User: How does this nanobody sit on its target, phosphoribosylglycinamide formyltransferase from Bacteroidota?

Starting binder: EVQLVESGGGLVQPGGSLRLSCAASGFTSFSNAFIGWVRRAPGKGEELVARIMIGIGFTSYADSVKGRFTISADISKNTAYLQMNSLRVEDTAVYYCAKAKGLIFGKVEDYDYWGQGTLVTVSS

Target: MKNIVLFASGGGSNAEQIMSYFSQKNTAKVVLVLTNNANAGVLDKAKAHNVPIFVFTKEELNNGFVLRHLQAFNPHLIVLAGFLLKFPADIIEAYPHSVINIHPALLPKYGGKGMYGLHVHRAVLENKEKESGITIHYVDDNYDEGNIIFQQAVAVEECITPEEVALKVLALEHEHFPAVIEQLILNN

In silico complex, binder last:
């Protein structure tokens, strides 16, 4: 049984899908949900799944307190799902190749500062892209090549609003992210 | 003990095709394995040309072979394949089947178990 830890800043729809997916599995368990936002919707979802939570401040994220808290849970994989703060180098260094993120675009397109949430989907529409999608990737400053774990495209040419693009992309996230996490865990 | 045995190499003319096979044994679960094909040309470094997450069927290719090579797996035979089409002289290399053990499989150095290789020579 491998331990999964989830970071989220908002409603936590991906975190909910992951907790639900692994609730019926003997391969891994979600052991902790962390958030920087005491009002995040993910907290109610973690409670509903009987998963411990940890609410932290930006200072605690950056001063080693969150790292020390994480170590008590012995995470095999750290999953960023809608986490909006810069992930700290001390955690990445302590858990090499073990921190992954999902991004709602086909990286390298629409990545970088400010590209989160509807900002991504609005840019996709403004540029008249025929496809959008998801990218699951490692969060590791020293692993530039092969950083991408999984990508999946979806057609968006008939979408009129950023919200329509978001719905198509979110469906891909929910379908694939838990399965990719499980495959990373099962490859031994 | 994990073992990988490649076959299907040989001499082929430019524009031709070959299918390489990689018979796997000793895996805890072949259906959940991360497999790659790595090539080494004479006097050159190693290049990861194709990779697969067998459990979900995700594949990825180096730009040098994209559109010409296809990686696949047959779980019932514990065998991975590399279909090589439209072969070029620069595809001449020893081709290795490899398995990644840990959480990473994006680079040659992420692969822990290797076959002995099969030679592909593309020449007129």
């Amino acid at each position: 049984m491998k331990n999964i830890v989830l970071f989220a800043s908002g409603g936590g729809s991906n975190a909910e899908q992951i907790m639900s997916y692994f609730s019926q599995k003997n391969t891994a368990k979600v052991v902790l949900v962390l958030t920087n936002n005491a009002n995040a919707g993910v907290l109610d979802k973690a409670k509903a799944h009987n998963v411990p939570i940890f609410v932290f401040t930006k200072e605690e994220l950056n001063n080693g307190f969150v790292l020390r808290h994480l170590q008590a849970f012995n995470p095999h994989l750290i999953v960023l799902a809608g986490f909006l703060l810069k992930f700290p180098a001390d955690i990445i260094e302590a858990y090499p190749h073990s921190v992954i993120n999902i991004h709602p675009a086909l990286l390298p397109k629409y990545g970088g500062k400010g590209m989160y949430g509807l900002h991504v989907h609005r840019a996709v529409l403004e540029n008249k892209e025929k496809e959008s999608g998801i990218t699951i990737h490692y969060v590791d400053d020293n692993y530039d090549e092969g950083n991408i774990i999984f990508q999946q495209a979806v057609a968006v040419e008939e979408c009129i609003t950023p919200e329509e693009v978001a719905l198509k992309v979110l469906a891909l996230e929910h379908e694939h992210f838990p399965a990719v996490i499980e495959q990373l865990i099962l490859n031994n | 003990e994990v073992q990988l045995v490649e076959s299907g190499g040989g001499l082929v003319q430019p524009g031709g095709s070959l299918r390489l096979s990689c018979a796997a044994s000793g895996f805890t679960s072949f259906s959940n394995a991360f497999i790659g094909w790595v090539r080494r040309a004479p006097g050159k470094g190693e290049e990861l040309v194709a990779r697969i997450m067998i459990g979900i069927g995700f594949t990825s290719y180096a730009d040098s072979v994209k559109g010409r090579f296809t990686i696949s797996a047959d779980i019932s035979k514990n065998t991975a394949y590399l279909q090589m089409n439209s072969l070029r002289v620069e595809d001449t290399a020893v081709y290795y089947c490899a398995k990644a053990k840990g959480l990473i499989f994006g680079k040659v150095e992420d692969y822990d178990y290797w076959g002995q290789g099969t030679l592909v020579t593309v020449s007129s």

Reply: Its CDR1 meets the target's C-terminal helix and tail around Q183 and N187, CDR2 covers target I148, F150 and Q183, and CDR3 stretches from target N187 across to Y138 and Y143. Numbering is sequential along each chain, with no antibody scheme. Every structure and binding outcome here is a computed prediction rather than a measurement. Each variant is made from, and compared with, the parent sequence, meaning the best design so far, and only improvements are kept.

User: Binder F34 rests against target Q183, L184 and N187, with a backbone hydrogen bond to N187. What does F34M do to affinity?

Reply: It lowers predicted affinity sharply. The variant cannot be placed reliably, so its contacts are unknown. Flexible methionine may be a poor substitute for a flat ring against the helix end.

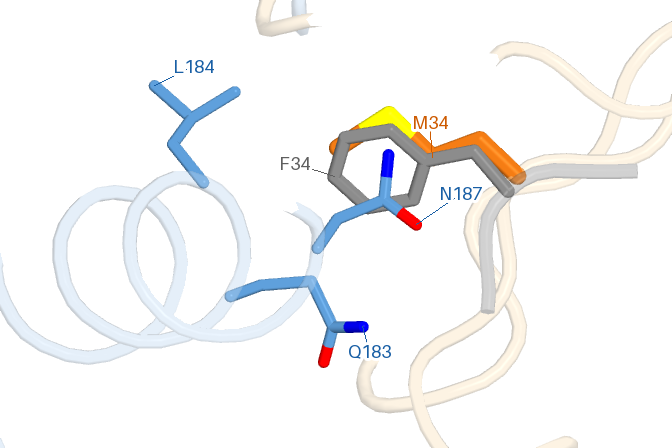
F34M beside target Q183, L184 and N187, with the old side chain gray, the new one orange and target residues blue. Throughout, dashed lines are the polar contacts of just the one model drawn; the text counts only contacts that most of the models share.

User: Binder F58, in CDR2, lies against target F150. What happens to affinity with F58Y?

Reply: It is predicted to fall steeply, and no dependable arrangement emerges. Tyrosine adds only a hydroxyl, which may lack room or a polar partner beside this target strand.

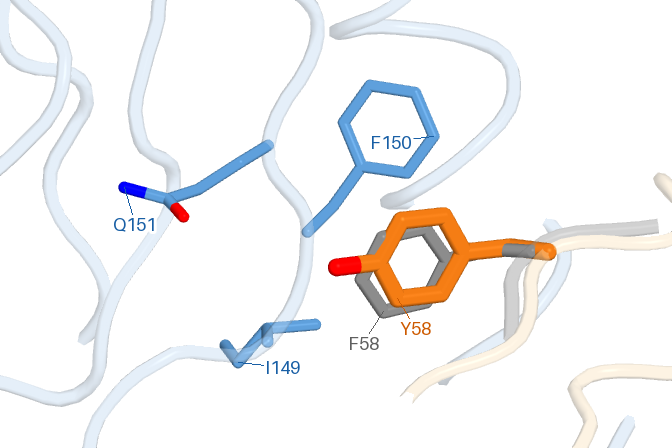
F58Y overlaid on the parent's pose, near target I149, F150 and Q151.

User: Binder G106, in CDR3, makes a backbone hydrogen bond to target Y143. Is G106S together with F58Y harmful or helpful?

Reply: Very harmful in the prediction, with the binder's position uncertain. F58Y alone already does badly, so this says little about the serine.

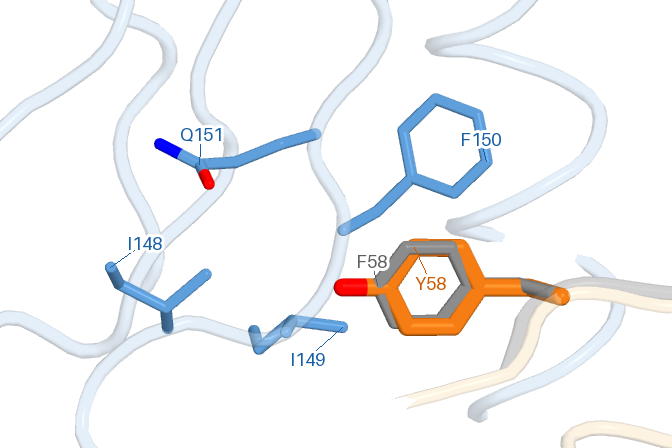
F58Y from this pair, overlaid on the parent's pose beside target I148 through Q151.

User: Binder F105, in CDR3, only grazes target Y138, Y143 and I149. What does F105W, paired with the neighboring G106S, do to affinity?

Reply: It raises predicted affinity greatly, and both replacements enter the parent sequence. W105 hydrogen-bonds to the backbone of target I149, and through its own backbone to Y138. S106 gives up target Y143, settles against G146 and bonds to the I148 backbone.

Elsewhere, binder L103 reaches target L77 and binder G102 gains a backbone-to-backbone bond with N187, while binder F34 and K101 lose their bonds to N187 and M53 leaves Q183. The indole NH and serine hydroxyl plausibly satisfy exposed target backbone, though neither replacement can take the credit alone.

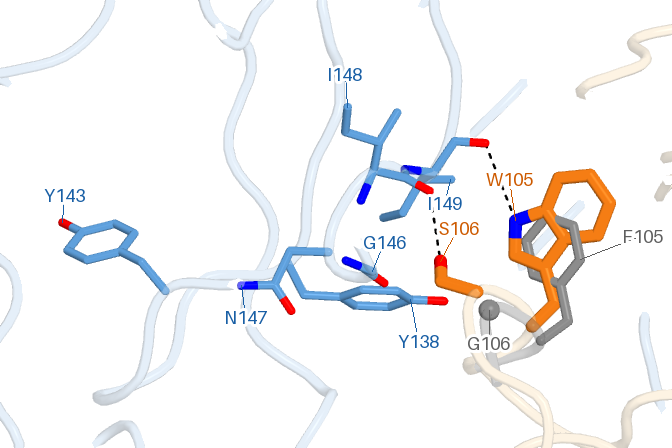
F105W and G106S among target Y138, Y143 and G146 through I149.

User: Binder F34 still touches target Q183, L184 and N187, and binder S106 meets G146 and I148. How does affinity respond to F34R with S106D?

Reply: Computed affinity drops far below the parent's, and the complex is poorly defined. Either new charge could be costly to bury, but their effects cannot be separated.

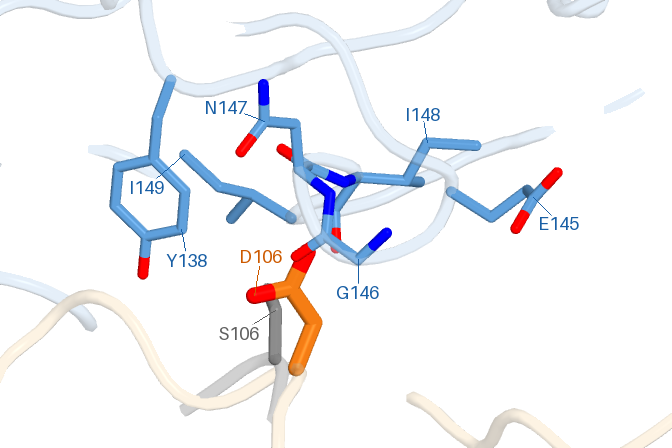
S106D overlaid on the parent's pose, near target Y138 and E145 through I149.

User: Binder F58 now contacts target Q151 as well as F150. Is F58Y harmful or helpful in this setting?

Reply: Again it is predicted to be very harmful, leaving no trustworthy placement. The altered CDR3 apparently cannot offset the extra hydroxyl.

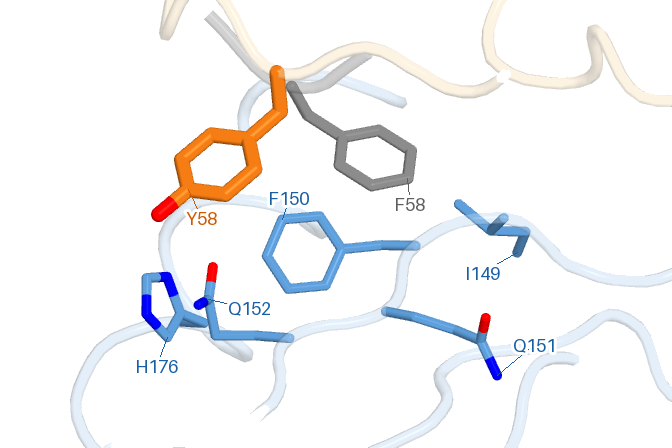
F58Y overlaid on the parent's pose, with target F150, Q151, Q152 and H176.

User: Binder R51, in CDR2, hydrogen-bonds to the backbone of target I148. What does R51Y do to affinity?

Reply: It lowers modelled affinity greatly, and the new contacts are uncertain. Tyrosine probably cannot reproduce the way arginine's long, flexible side chain delivers a hydrogen-bond donor to that backbone.

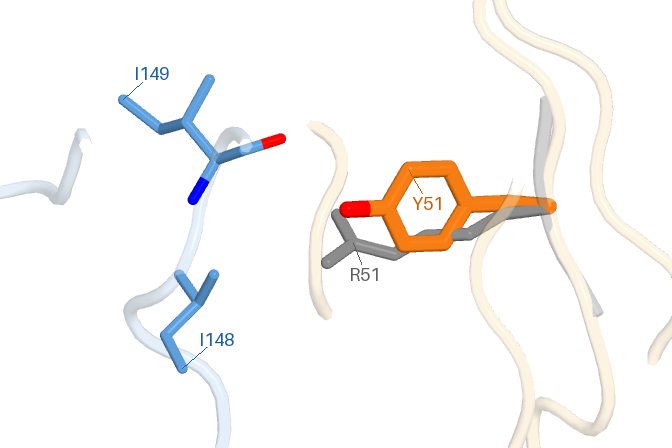
R51Y overlaid on the parent's pose, beside target I148 and I149.

User: Binder G102, in CDR3, bonds through its backbone to target N187. What becomes of affinity with G102I?

Reply: A large reduction is expected, with no settled binding mode. Such a close backbone approach may require glycine's small size or its unusual backbone angles.

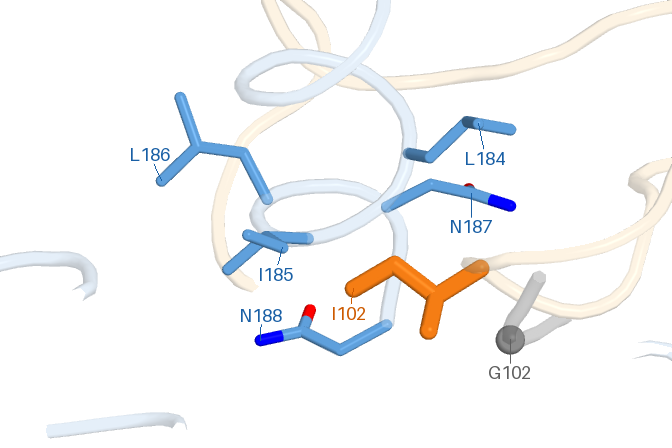
G102I overlaid on the parent's pose, against target L184 through N188.

User: Binder I56, in CDR2, leans on target F150 and Q183, while binder W105 bonds to Y138 and I149. Are I56S and W105Y together harmful or helpful?

Reply: They are predicted to be very harmful. S56 still touches target F150 and makes a backbone bond to Q183, while Y105 keeps the I149 bond but loses Y138. Binder M53 and F58 gain contacts, but binder N32 loses its bond to Q183, G102 its backbone-to-backbone bond with N187, and L103 its contact with L77. Smaller, more polar side chains may loosen the fit, though either replacement could be responsible.

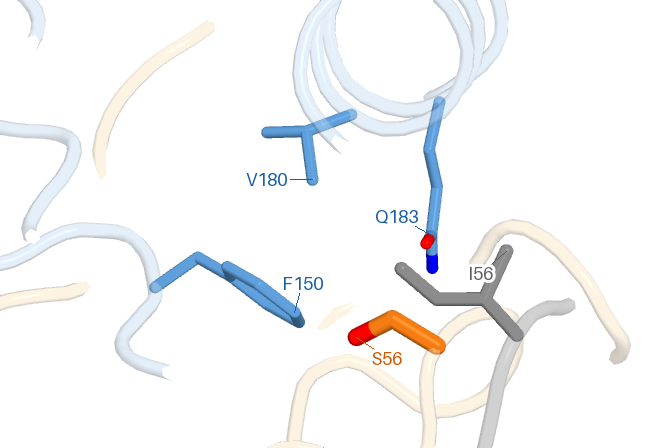
I56S with target F150, V180 and Q183.

User: Binder G55 just brushes target Q183, and binder L103 nestles among target L77, S98 and L184, with a backbone bond to Y138. Where do G55L and L103Y leave affinity?

Reply: Far lower in the prediction, without a credible placement. Tyrosine may overfill the leucine's niche, or CDR2 may need its glycine.

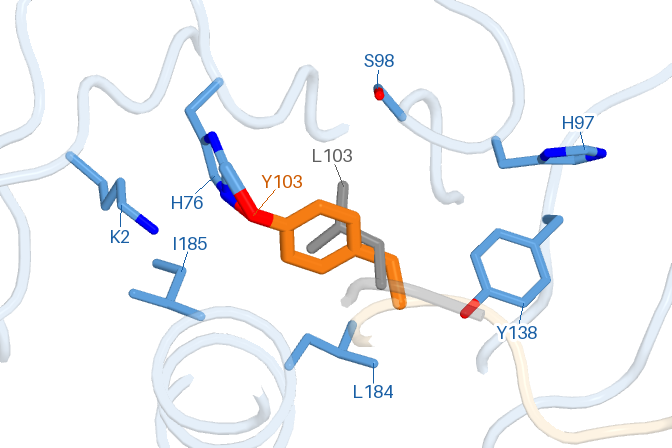
L103Y among target H76, H97, S98, Y138 and L184.

User: Binder F34 covers the helix end around target L184, and binder R51 bonds to target I148. What does F34L with R51G do to affinity?

Reply: The pair reduces predicted affinity greatly, and the interface is unresolved. Removing both the ring and the arginine's bond probably weakens separate anchors, in unknown proportions.

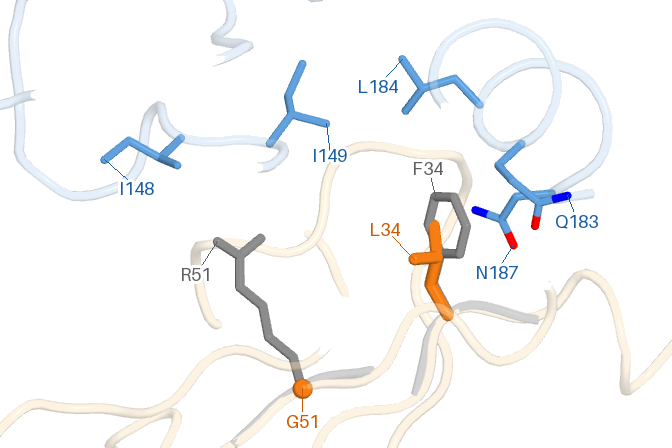
F34L and R51G overlaid on the parent's pose, with target I148, Q183, L184 and N187.

User: The backbone of binder A100, in CDR3, hydrogen-bonds to target N187. Is A100V harmful or helpful?

Reply: Strongly harmful, as modelled. There are no reliable contacts to explain it, though branched valine might crowd or distort this part of the loop.

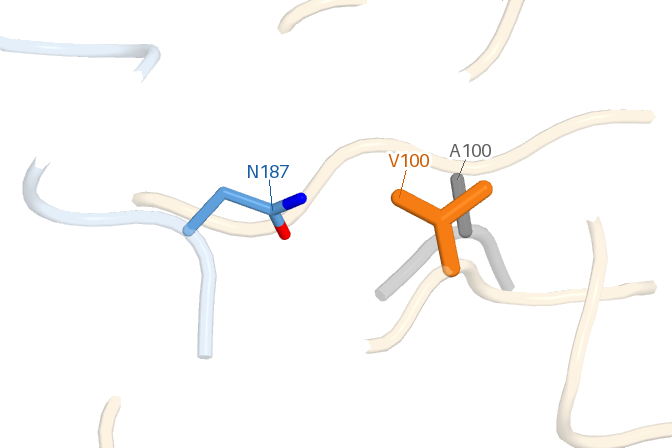
A100V beside target N187.

User: Binder S106 and K107 both touch target G146, and S106 bonds to I148. What do S106G and K107R do to affinity?

Reply: They lower computed affinity sharply, leaving the binder's position in doubt. Glycine has no hydroxyl to offer the target backbone, a plausible cost, but arginine may contribute too.

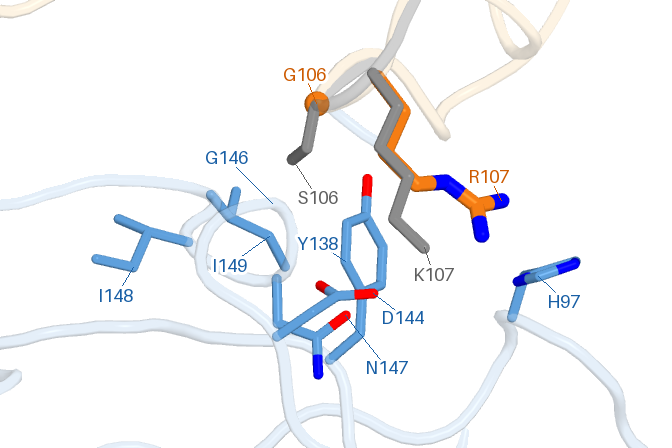
S106G and K107R overlaid on the parent's pose, near target H97, D144, G146 and I148.

User: Binder A33, in CDR1, makes only glancing contact with target N187, while binder I56 rests on target F150 and Q183. What happens to affinity with A33D and I56T?

Reply: It is expected to fall a long way, and no clear bound arrangement emerges. Aspartate may put an unwelcome charge beside binder F34, or threonine may offer target F150 too little nonpolar surface. The pair does not show which matters more.

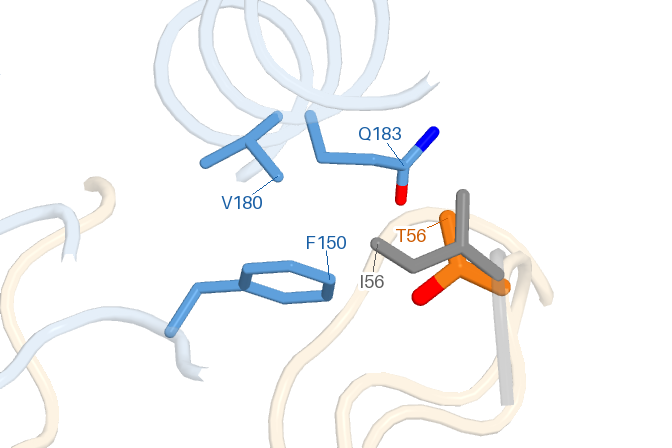
I56T overlaid on the parent's pose, beside target F150, V180 and Q183.

User: Is K107R alone, at the binder's contact with target G146, harmful or helpful?

Reply: Harmful to predicted affinity, though less so than when paired with S106G. R107 leaves G146 and only skims target H97, so its broader tip may fit less well. The milder loss suggests that removing binder S106 carries its own cost.

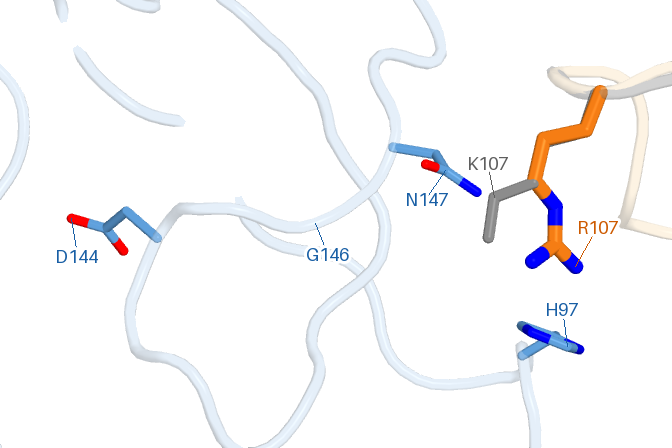
K107R with target H97, D144, G146 and N147.

User: Binder I104, in CDR3, sits against target H97 and Y138. What does I104R do to affinity?

Reply: It raises predicted affinity greatly, so it joins the parent sequence. R104 no longer rests on Y138, but stays against H97 and adds a hydrogen bond to it. Arginine likely suits this polar loop residue by combining a long contact surface with a hydrogen-bonding tip.

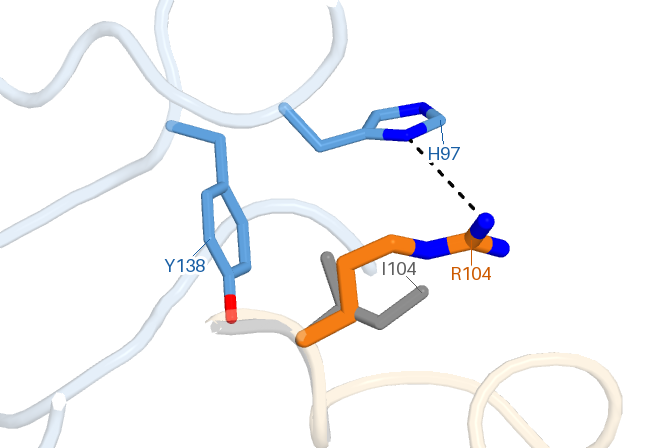
I104R beside target H97 and Y138.

User: Which design is best overall?

Reply: The one carrying I104R, F105W and G106S, which has a confidently modelled interface and is predicted to bind far better than the start: EVQLVESGGGLVQPGGSLRLSCAASGFTSFSNAFIGWVRRAPGKGEELVARIMIGIGFTSYADSVKGRFTISADISKNTAYLQMNSLRVEDTAVYYCAKAKGLRWSKVEDYDYWGQGTLVTVSS

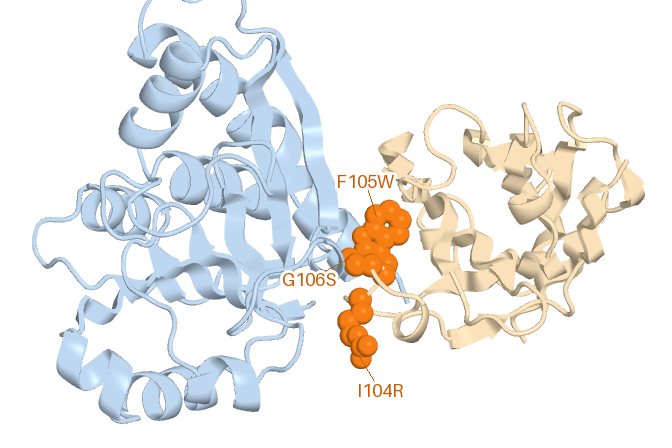
The whole final complex, with the target pale blue, the binder pale orange and the changed side chains as orange spheres.

User: What does this target want from a binder?

Reply: The predictions favor hydrogen-bond donors facing the target's I148 and I149 backbone, supplied by binder R51, S106 and W105, and a long polar side chain, R104, at target H97. They also favor closely fitted nonpolar groups: binder F34 at the helix end, I56 and F58 on target F150, and L103 between target L77 and L184. Small residues at binder 100 and 102 appear to let the backbone reach target N187.

They disfavor a hydroxyl on binder F58, bulk at 100 or 102, methionine at 34, tyrosine at 51 and, less severely, arginine at 107. The preferences at binder 56, 103, 105 and 106 are less certain, because they rest on paired replacements.